# Mutating a nanobody against a SpoVT-AbrB domain-containing protein

The target was a SpoVT-AbrB domain-containing protein from Spirochaetota.

Target sequence: MELSIIEIGNSKGIRIPKPILEQCNIKDNVTLSVENNSIVIKPIEKRGFSNTFENIPNMSDLDIQLMLRNVDITTLAISLAGANEDIKNKIFKNLSRNAYEMIVQRVKNIEENDAKNILIEMNRAKLLKVMD

Starting nanobody, numbered sequentially along the chain: QVQLQESGGGLVQAGGSLRLSCAASGSIGFLKRMGWYRQAPGKQRELVAHSRVFRGPEYADSVKGRFTISRDNAKNTVYLQMNSLKPEDTAVYYCNAVELNKNFEEYDYWGQGTQVTVSS

The two are predicted to dock like this:
């Protein structure tokens, strides 16, 4: 698809067709960057979707500590079963030694007993609800 | 139980500014969200702005760029800076807080409301 550049005061713009906006789930605002001499336009929905379990490693230590104050040890241990090491490490570095020792053992027990994915996802949803 | 106390309402000329405050007191658990709703006579209560602990603030379209919400978590207090006020902003402004309990259940708390009147 080819688009014409249009003049907008001292700068330039393009008219993005509605089907392209809908395909990319772009609504009101975007981010703009330059990659390999290309302009890249992305939806801001990543800020609105940053509250995912997989985003935990990107959170600040202070936010993790605040979340941990508002979740019980059992919920946390079930949530961590089968999680990637960077998720586990981010959580573990923010625990007291005593809490770490308790949770590590519970996570191992849950993983060894092949806990059902639905139980794990239900408990991960509780963590996300704290952070929502 | 959480009690919410609003302050800062009043009468102001169009184009003026007001700052609302809402302090939470009582037996406070985790207030995951605090914010402001408003209700003009004959209209439904509508969201104005809310501050979320882990996410950026959210604003009604009608107030974006004019109102700014901020929150002091240590004091459990939320503020609404209202600039460039219009007669259409005239309403009772209600503080809202959402508490998340240990069973992951949400509870809404509401203040009594504070009147904001913007004259032409």
């Amino acid at each position: 698809m080819e688009l014409s550049i249009i003049e907008i005061g001292n700068s330039k713009g393009i008219r993005i067709p509605k089907p392209i906006l809908e395909q990319c789930n772009i609504k009101d605002n975007v981010t703009l960057s330059v990659e390999n001499n290309s302009i890249v336009i992305k939806p801001i929905e990543k800020r609105g979707f940053s509250n995912t379990f997989e985003n935990i490693p990107n959170m600040s230590d202070l936010d993790i500590q605040l979340m941990l104050r508002n979740v019980d040890i059992t919920t946390l241990a079930i949530s961590l079963a089968g999680a990637n090491e960077d998720i586990k490490n981010k959580i573990f570095k923010n625990l007291s030694r005593n809490a770490y020792e308790m949770i590590v053992q519970r996570v191992k027990n849950i993983e060894e007993n092949d806990a059902k994915n639905i139980l794990i996802e239900m408990n991960r949803a509780k963590l996300l609800k704290v952070m929502d | 139980q959480v009690q919410l106390q609003e302050s800062g309402g009043g009468l102001v000329q169009a184009g003026g500014s007001l700052r609302l405050s809402c302090a939470a007191s009582g037996s406070i658990g985790f207030l995951k969200r605090m914010g402001w709703y408003r209700q003009a006579p004959g209209k439904q209560r509508e969201l104005v702005a809310h501050s979320r602990v882990f996410r950026g603030p959210e604003y009604a379209d009608s107030v974006k760029g004019r109102f700014t919400i901020s929150r002091d978590n240590a004091k459990n207090t939320v503020y609404l800076q209202m600039n460039s006020l219009k007669p259409e902003d005239t309403a009772v402004y209600y503080c809202n807080a959402v508490e998340l309990n240990k069973n992951f259940e949400e509870y809404d708390y509401w203040g009594q409301g504070t009147q904001v009147t913007v004259s032409s």

All structures and binding outcomes here were predicted computationally rather than measured.

## 1. E106W

E106W, in CDR3, scored far below the starting design and was dropped. Glu106 had rested against target Lys129, whereas the tryptophan variant could not be docked reliably. A bulky, neutral ring may have been a poor substitute for an acid beside that lysine.

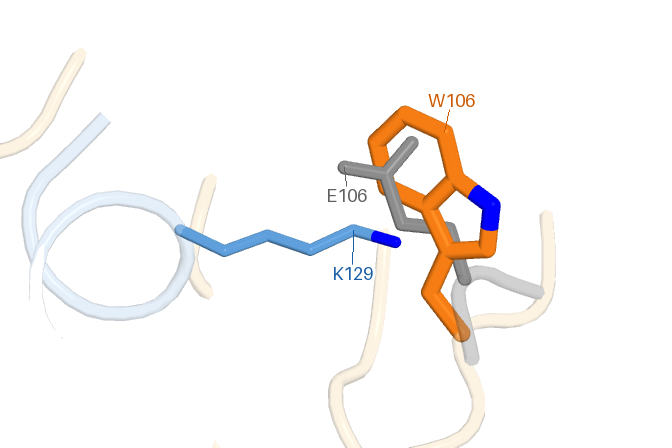
E106W overlaid on the parent's pose near target Lys129, with the old side chain gray, the new one orange and target residues blue. Here and below, any dashes link polar atoms that lie close in one sampled model; only those that persist from model to model count as bonds in the text.

## 2. F104Y

F104Y, also in CDR3, scored far above the starting design and became the parent. Phe104 had packed against target Lys126 and Val130, with a backbone hydrogen bond to Lys129. Tyrosine kept all of this, reached Thr75, and hydrogen-bonded to both the side chain and backbone of Asp72. Its hydroxyl probably supplied a polar anchor without sacrificing ring packing.

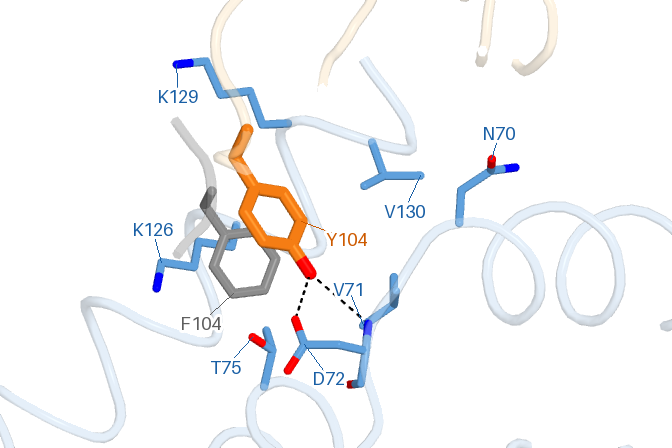
F104Y with target Asp72, Thr75, Lys126, Lys129 and Val130.

## 3. R55Y

The CDR2 mutation R55Y scored below the parent and was discarded. Arg55 had only grazed target Met131 and Asp132. Tyrosine packed against and hydrogen-bonded to target Asn51 instead, but binder Lys32 lost its packing and salt bridge with Asp132, which may have outweighed the gain.

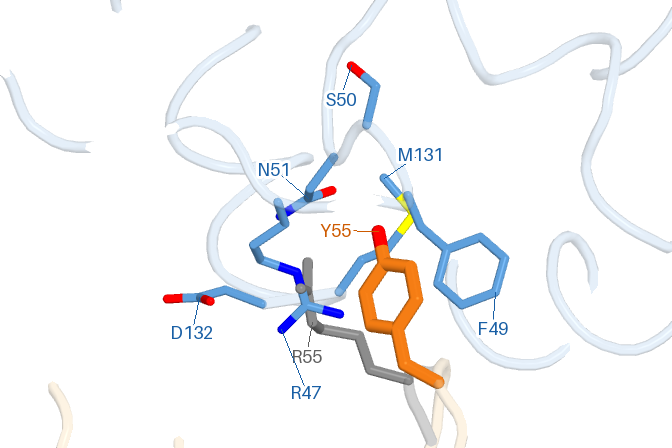
R55Y with target Asn51, Met131 and Asp132.

## 4. Y104N

With Y104N, the design scored below the parent, so tyrosine stayed. Asparagine contacted target Lys126 and Lys129 but gave up Asp72, Thr75 and Val130, and binder Lys32 let go of Asp132. The short amide apparently could not span the site as the ring had.

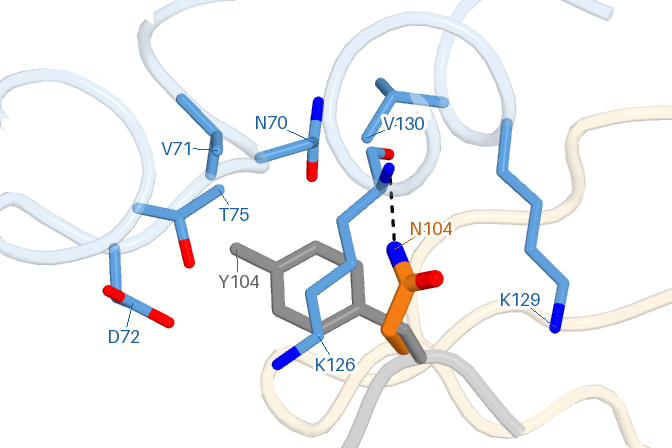
Y104N with target Asp72, Thr75, Lys126, Lys129 and Val130.

## 5. Y104S

Y104S scored far below the parent and was rejected. No dependable binding pose emerged. Serine offered a hydroxyl, but presumably lacked both the reach to deliver it to target Asp72 and the surface to cover Val130.

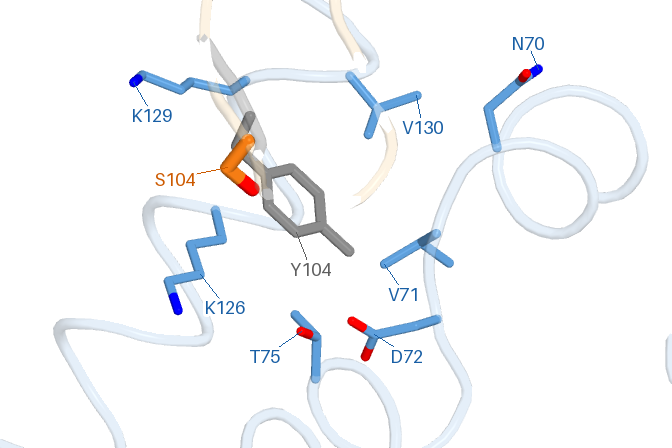
Y104S with target Asp72, Thr75, Lys126 and Val130.

## 6. L100V

L100V, in CDR3, scored about level with the parent, which was retained. Leu100 had packed against target Lys129 and Val130, while the shorter valine only brushed them. Binder Lys32 also stopped packing on Asp132. Snug contact at position 100 therefore seemed dispensable.

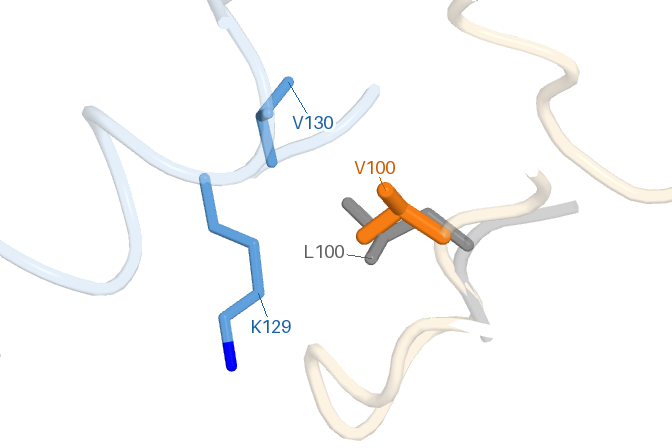
L100V with target Lys129 and Val130.

## 7. F54N

F54N, in CDR2, scored far below the parent and was not kept. Phe54 had covered a largely hydrophobic patch formed by target Asp63, Leu66, Met67, Val130 and Met131. With asparagine the pose shifted, leaving this residue packed on Met131 and hydrogen-bonded to the Val130 backbone. That bond was probably poor compensation for the lost nonpolar contact.

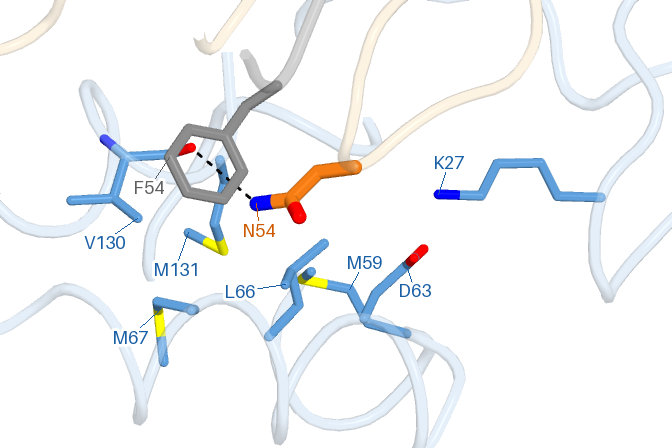
F54N with target Asp63, Leu66, Met67, Val130 and Met131.

## 8. F30Y/L100S/Y104Q

Together, F30Y/L100S/Y104Q scored below the parent, and none was carried forward. In CDR1, Tyr30 preserved phenylalanine's packing on target Asn70 and Val130 and added a hydrogen bond to the Val130 backbone. Ser100 made no lasting contact. Gln104 touched Lys129 and Val130 and bonded to the Asn70 backbone, but lost Asp72, Thr75 and Lys126.

Elsewhere, binder Lys102 picked up target Asn70, Val71 and Asp72, while Lys32 lost its salt bridge to Asp132. Removing Tyr104 was a plausible cause of the drop, though the mutations could not be separated.

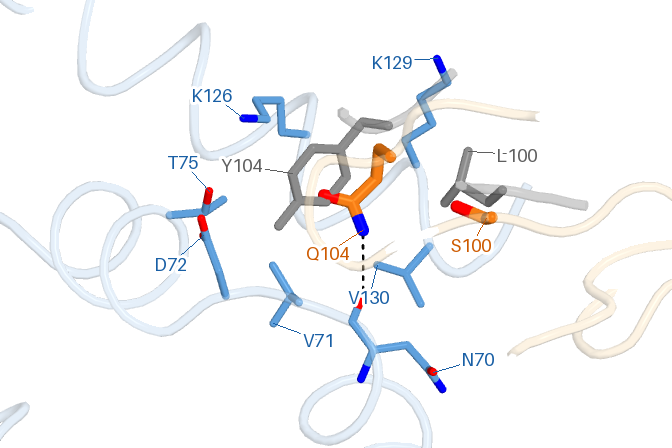
Y104Q and L100S with target Asn70, Asp72, Lys126, Lys129 and Val130.

## 9. Y104E

Y104E scored far below the parent and was set aside. The model found no convincing placement for the nanobody. Glutamate removed the ring and may also have been repelled by target Asp72, tyrosine's hydrogen-bond partner.

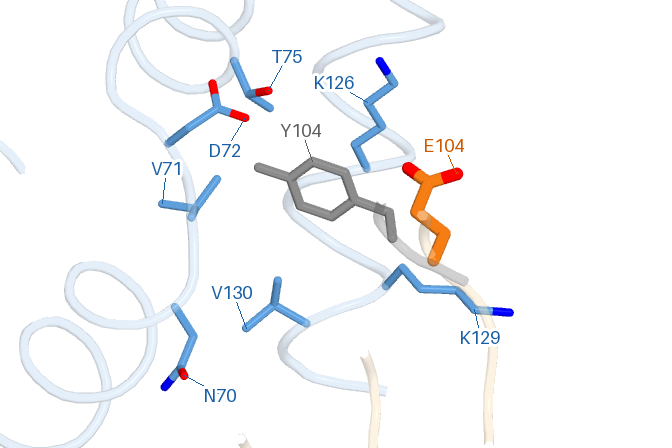
Y104E with target Asp72, Thr75, Lys126 and Lys129.

## 10. F54I

F54I scored above the parent and replaced it, now alongside F104Y. Isoleucine packed against the same target residues as phenylalanine, suggesting that the patch needed hydrophobicity rather than a ring. The pose shifted: binder Lys32 traded its salt bridge with target Asp132 for a hydrogen bond to that residue's backbone, and binder Arg33 gained both kinds of contact with it. This rearrangement may have accounted for the improvement.

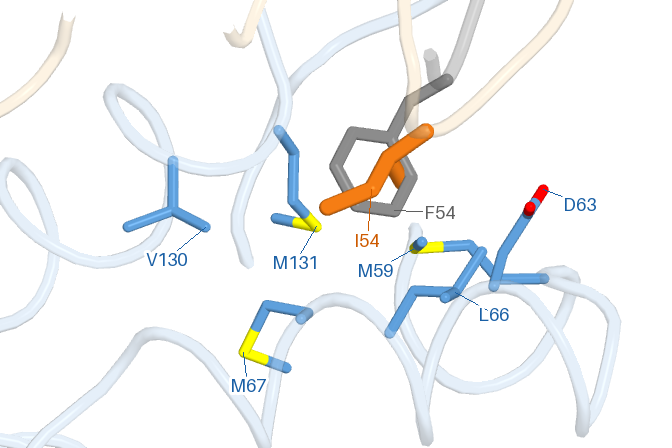
F54I with target Asp63, Leu66, Met67, Val130 and Met131.

## 11. R55N

R55N scored much the same as the parent, so arginine remained. In this pose, Arg55 contacted target Asn51 and hydrogen-bonded to the Ser50 backbone. Asparagine lost Asn51 but kept the Ser50 bond, added one to the Met131 backbone, and used its own backbone to bond to Asp63. One set of polar contacts seemed as good as the other.

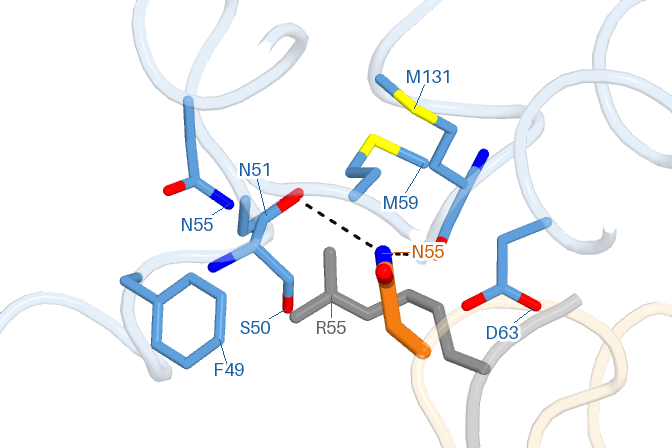
R55N with target Ser50, Asn51, Asp63 and Met131.

## 12. P57T/L100I/E106D

The combination P57T/L100I/E106D scored above the parent and became the new one. Neither proline nor threonine at CDR2 position 57 held a steady target contact. Ile100 packed on target Lys129 and Val130 as leucine had, and Asp106 settled against Lys129, which glutamate had only skimmed in the parent. Binder Ile54 lost contact with Val130. These small changes did not clearly explain the gain, and no single mutation could be credited.

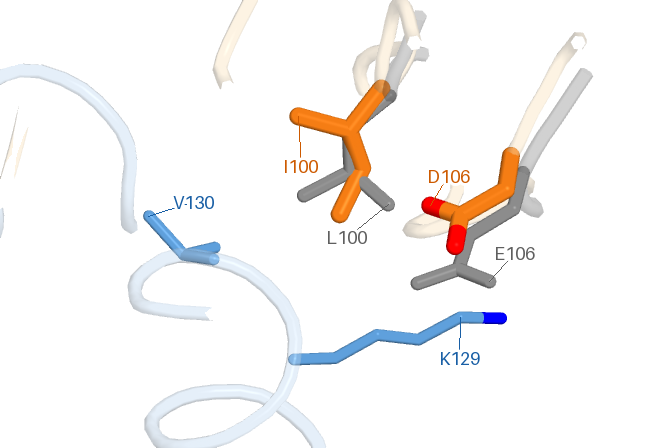
L100I and E106D with target Lys129 and Val130.

## 13. R55N

Repeated on the updated parent, R55N scored roughly even with it and was not adopted. Arg55 had hydrogen-bonded to the backbones of target Phe49 and Ser50 and packed on Asn51. Asparagine replaced these contacts with packing on Phe49 and kept the backbone bond to Asp63. Binder Arg52 gained Phe49 packing and a salt bridge to Asp132, perhaps offsetting the losses.

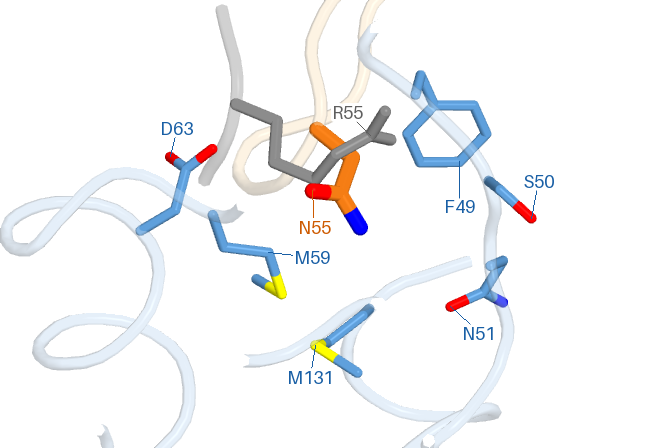
R55N with target Phe49, Ser50, Asn51 and Asp63.

## 14. K32P/I54F/Y104K

K32P/I54F/Y104K scored far below the parent and was abandoned. It yielded no trustworthy pose. In CDR1, proline removed a lysine that had bonded to the target Lys129 backbone and packed on Asp132. Phe54 reversed an earlier gain, and Lys104 replaced the ring with a positive charge near target Lys126 and Lys129. Any of these could have contributed.

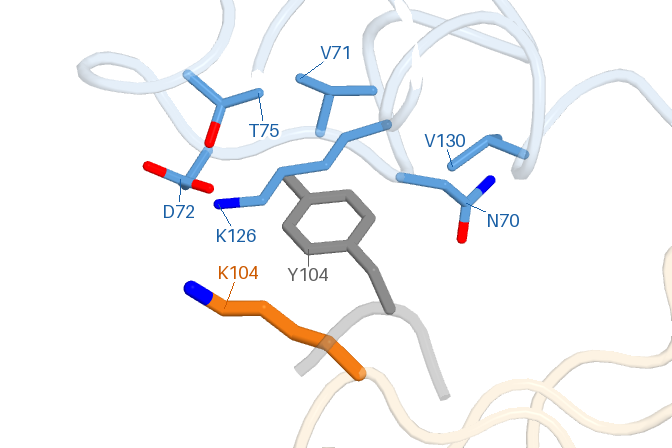
Y104K overlaid on the parent's pose, with target Asp72, Thr75, Lys126 and Val130.

## 15. I54N

I54N scored far below the parent, which stayed in place. Asparagine kept target Asp63 but lost Leu66, Met67 and Met131. Binder Arg52 took over the Asp132 salt bridge from Arg33, Arg55 left target Asn51, and binder Phe30 regained Val130. As with F54N, a small polar residue appeared ill-suited to the hydrophobic patch.

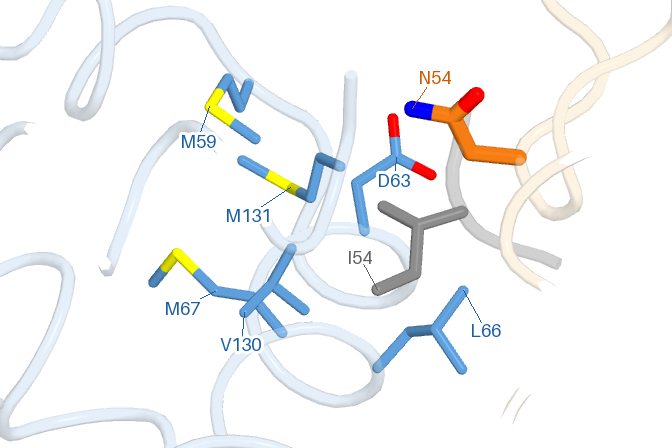
I54N with target Asp63, Leu66, Met67 and Met131.

## The final design and what the predictions favored

The best design came from variant 12 and carried F54I/P57T/L100I/F104Y/E106D. It scored far above the starting nanobody, with a confidently predicted interface.

Final sequence: QVQLQESGGGLVQAGGSLRLSCAASGSIGFLKRMGWYRQAPGKQRELVAHSRVIRGTEYADSVKGRFTISRDNAKNTVYLQMNSLKPEDTAVYYCNAVEINKNYEDYDYWGQGTQVTVSS

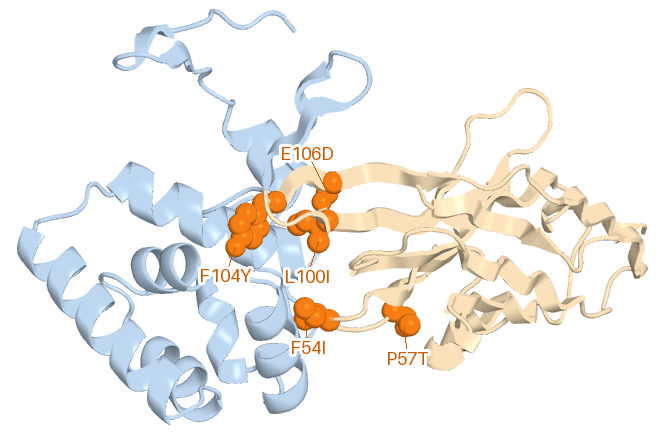
The final complex, with the target pale blue, the nanobody pale orange and side chains that differ from the start as orange spheres.

The predictions favored a binder anchored at positions 104 and 54. Position 104 did best as tyrosine, packing on target Thr75, Lys126 and Val130 while hydrogen-bonding to Asp72. Position 54 needed a hydrophobic side chain against Leu66, Met67 and Met131, with isoleucine preferred over phenylalanine.

Around these anchors, the best model placed binder Lys32, Arg33 and Arg52 at target Asp132, Phe30 against Asn70, and an acid at position 106 beside Lys129. Position 100 tolerated leucine or valine, and isoleucine as part of a combination, while position 55 accepted arginine or asparagine. The changes to avoid, by these predictions, were small polar or charged residues at 104, asparagine at 54, tryptophan at 106 and tyrosine at 55.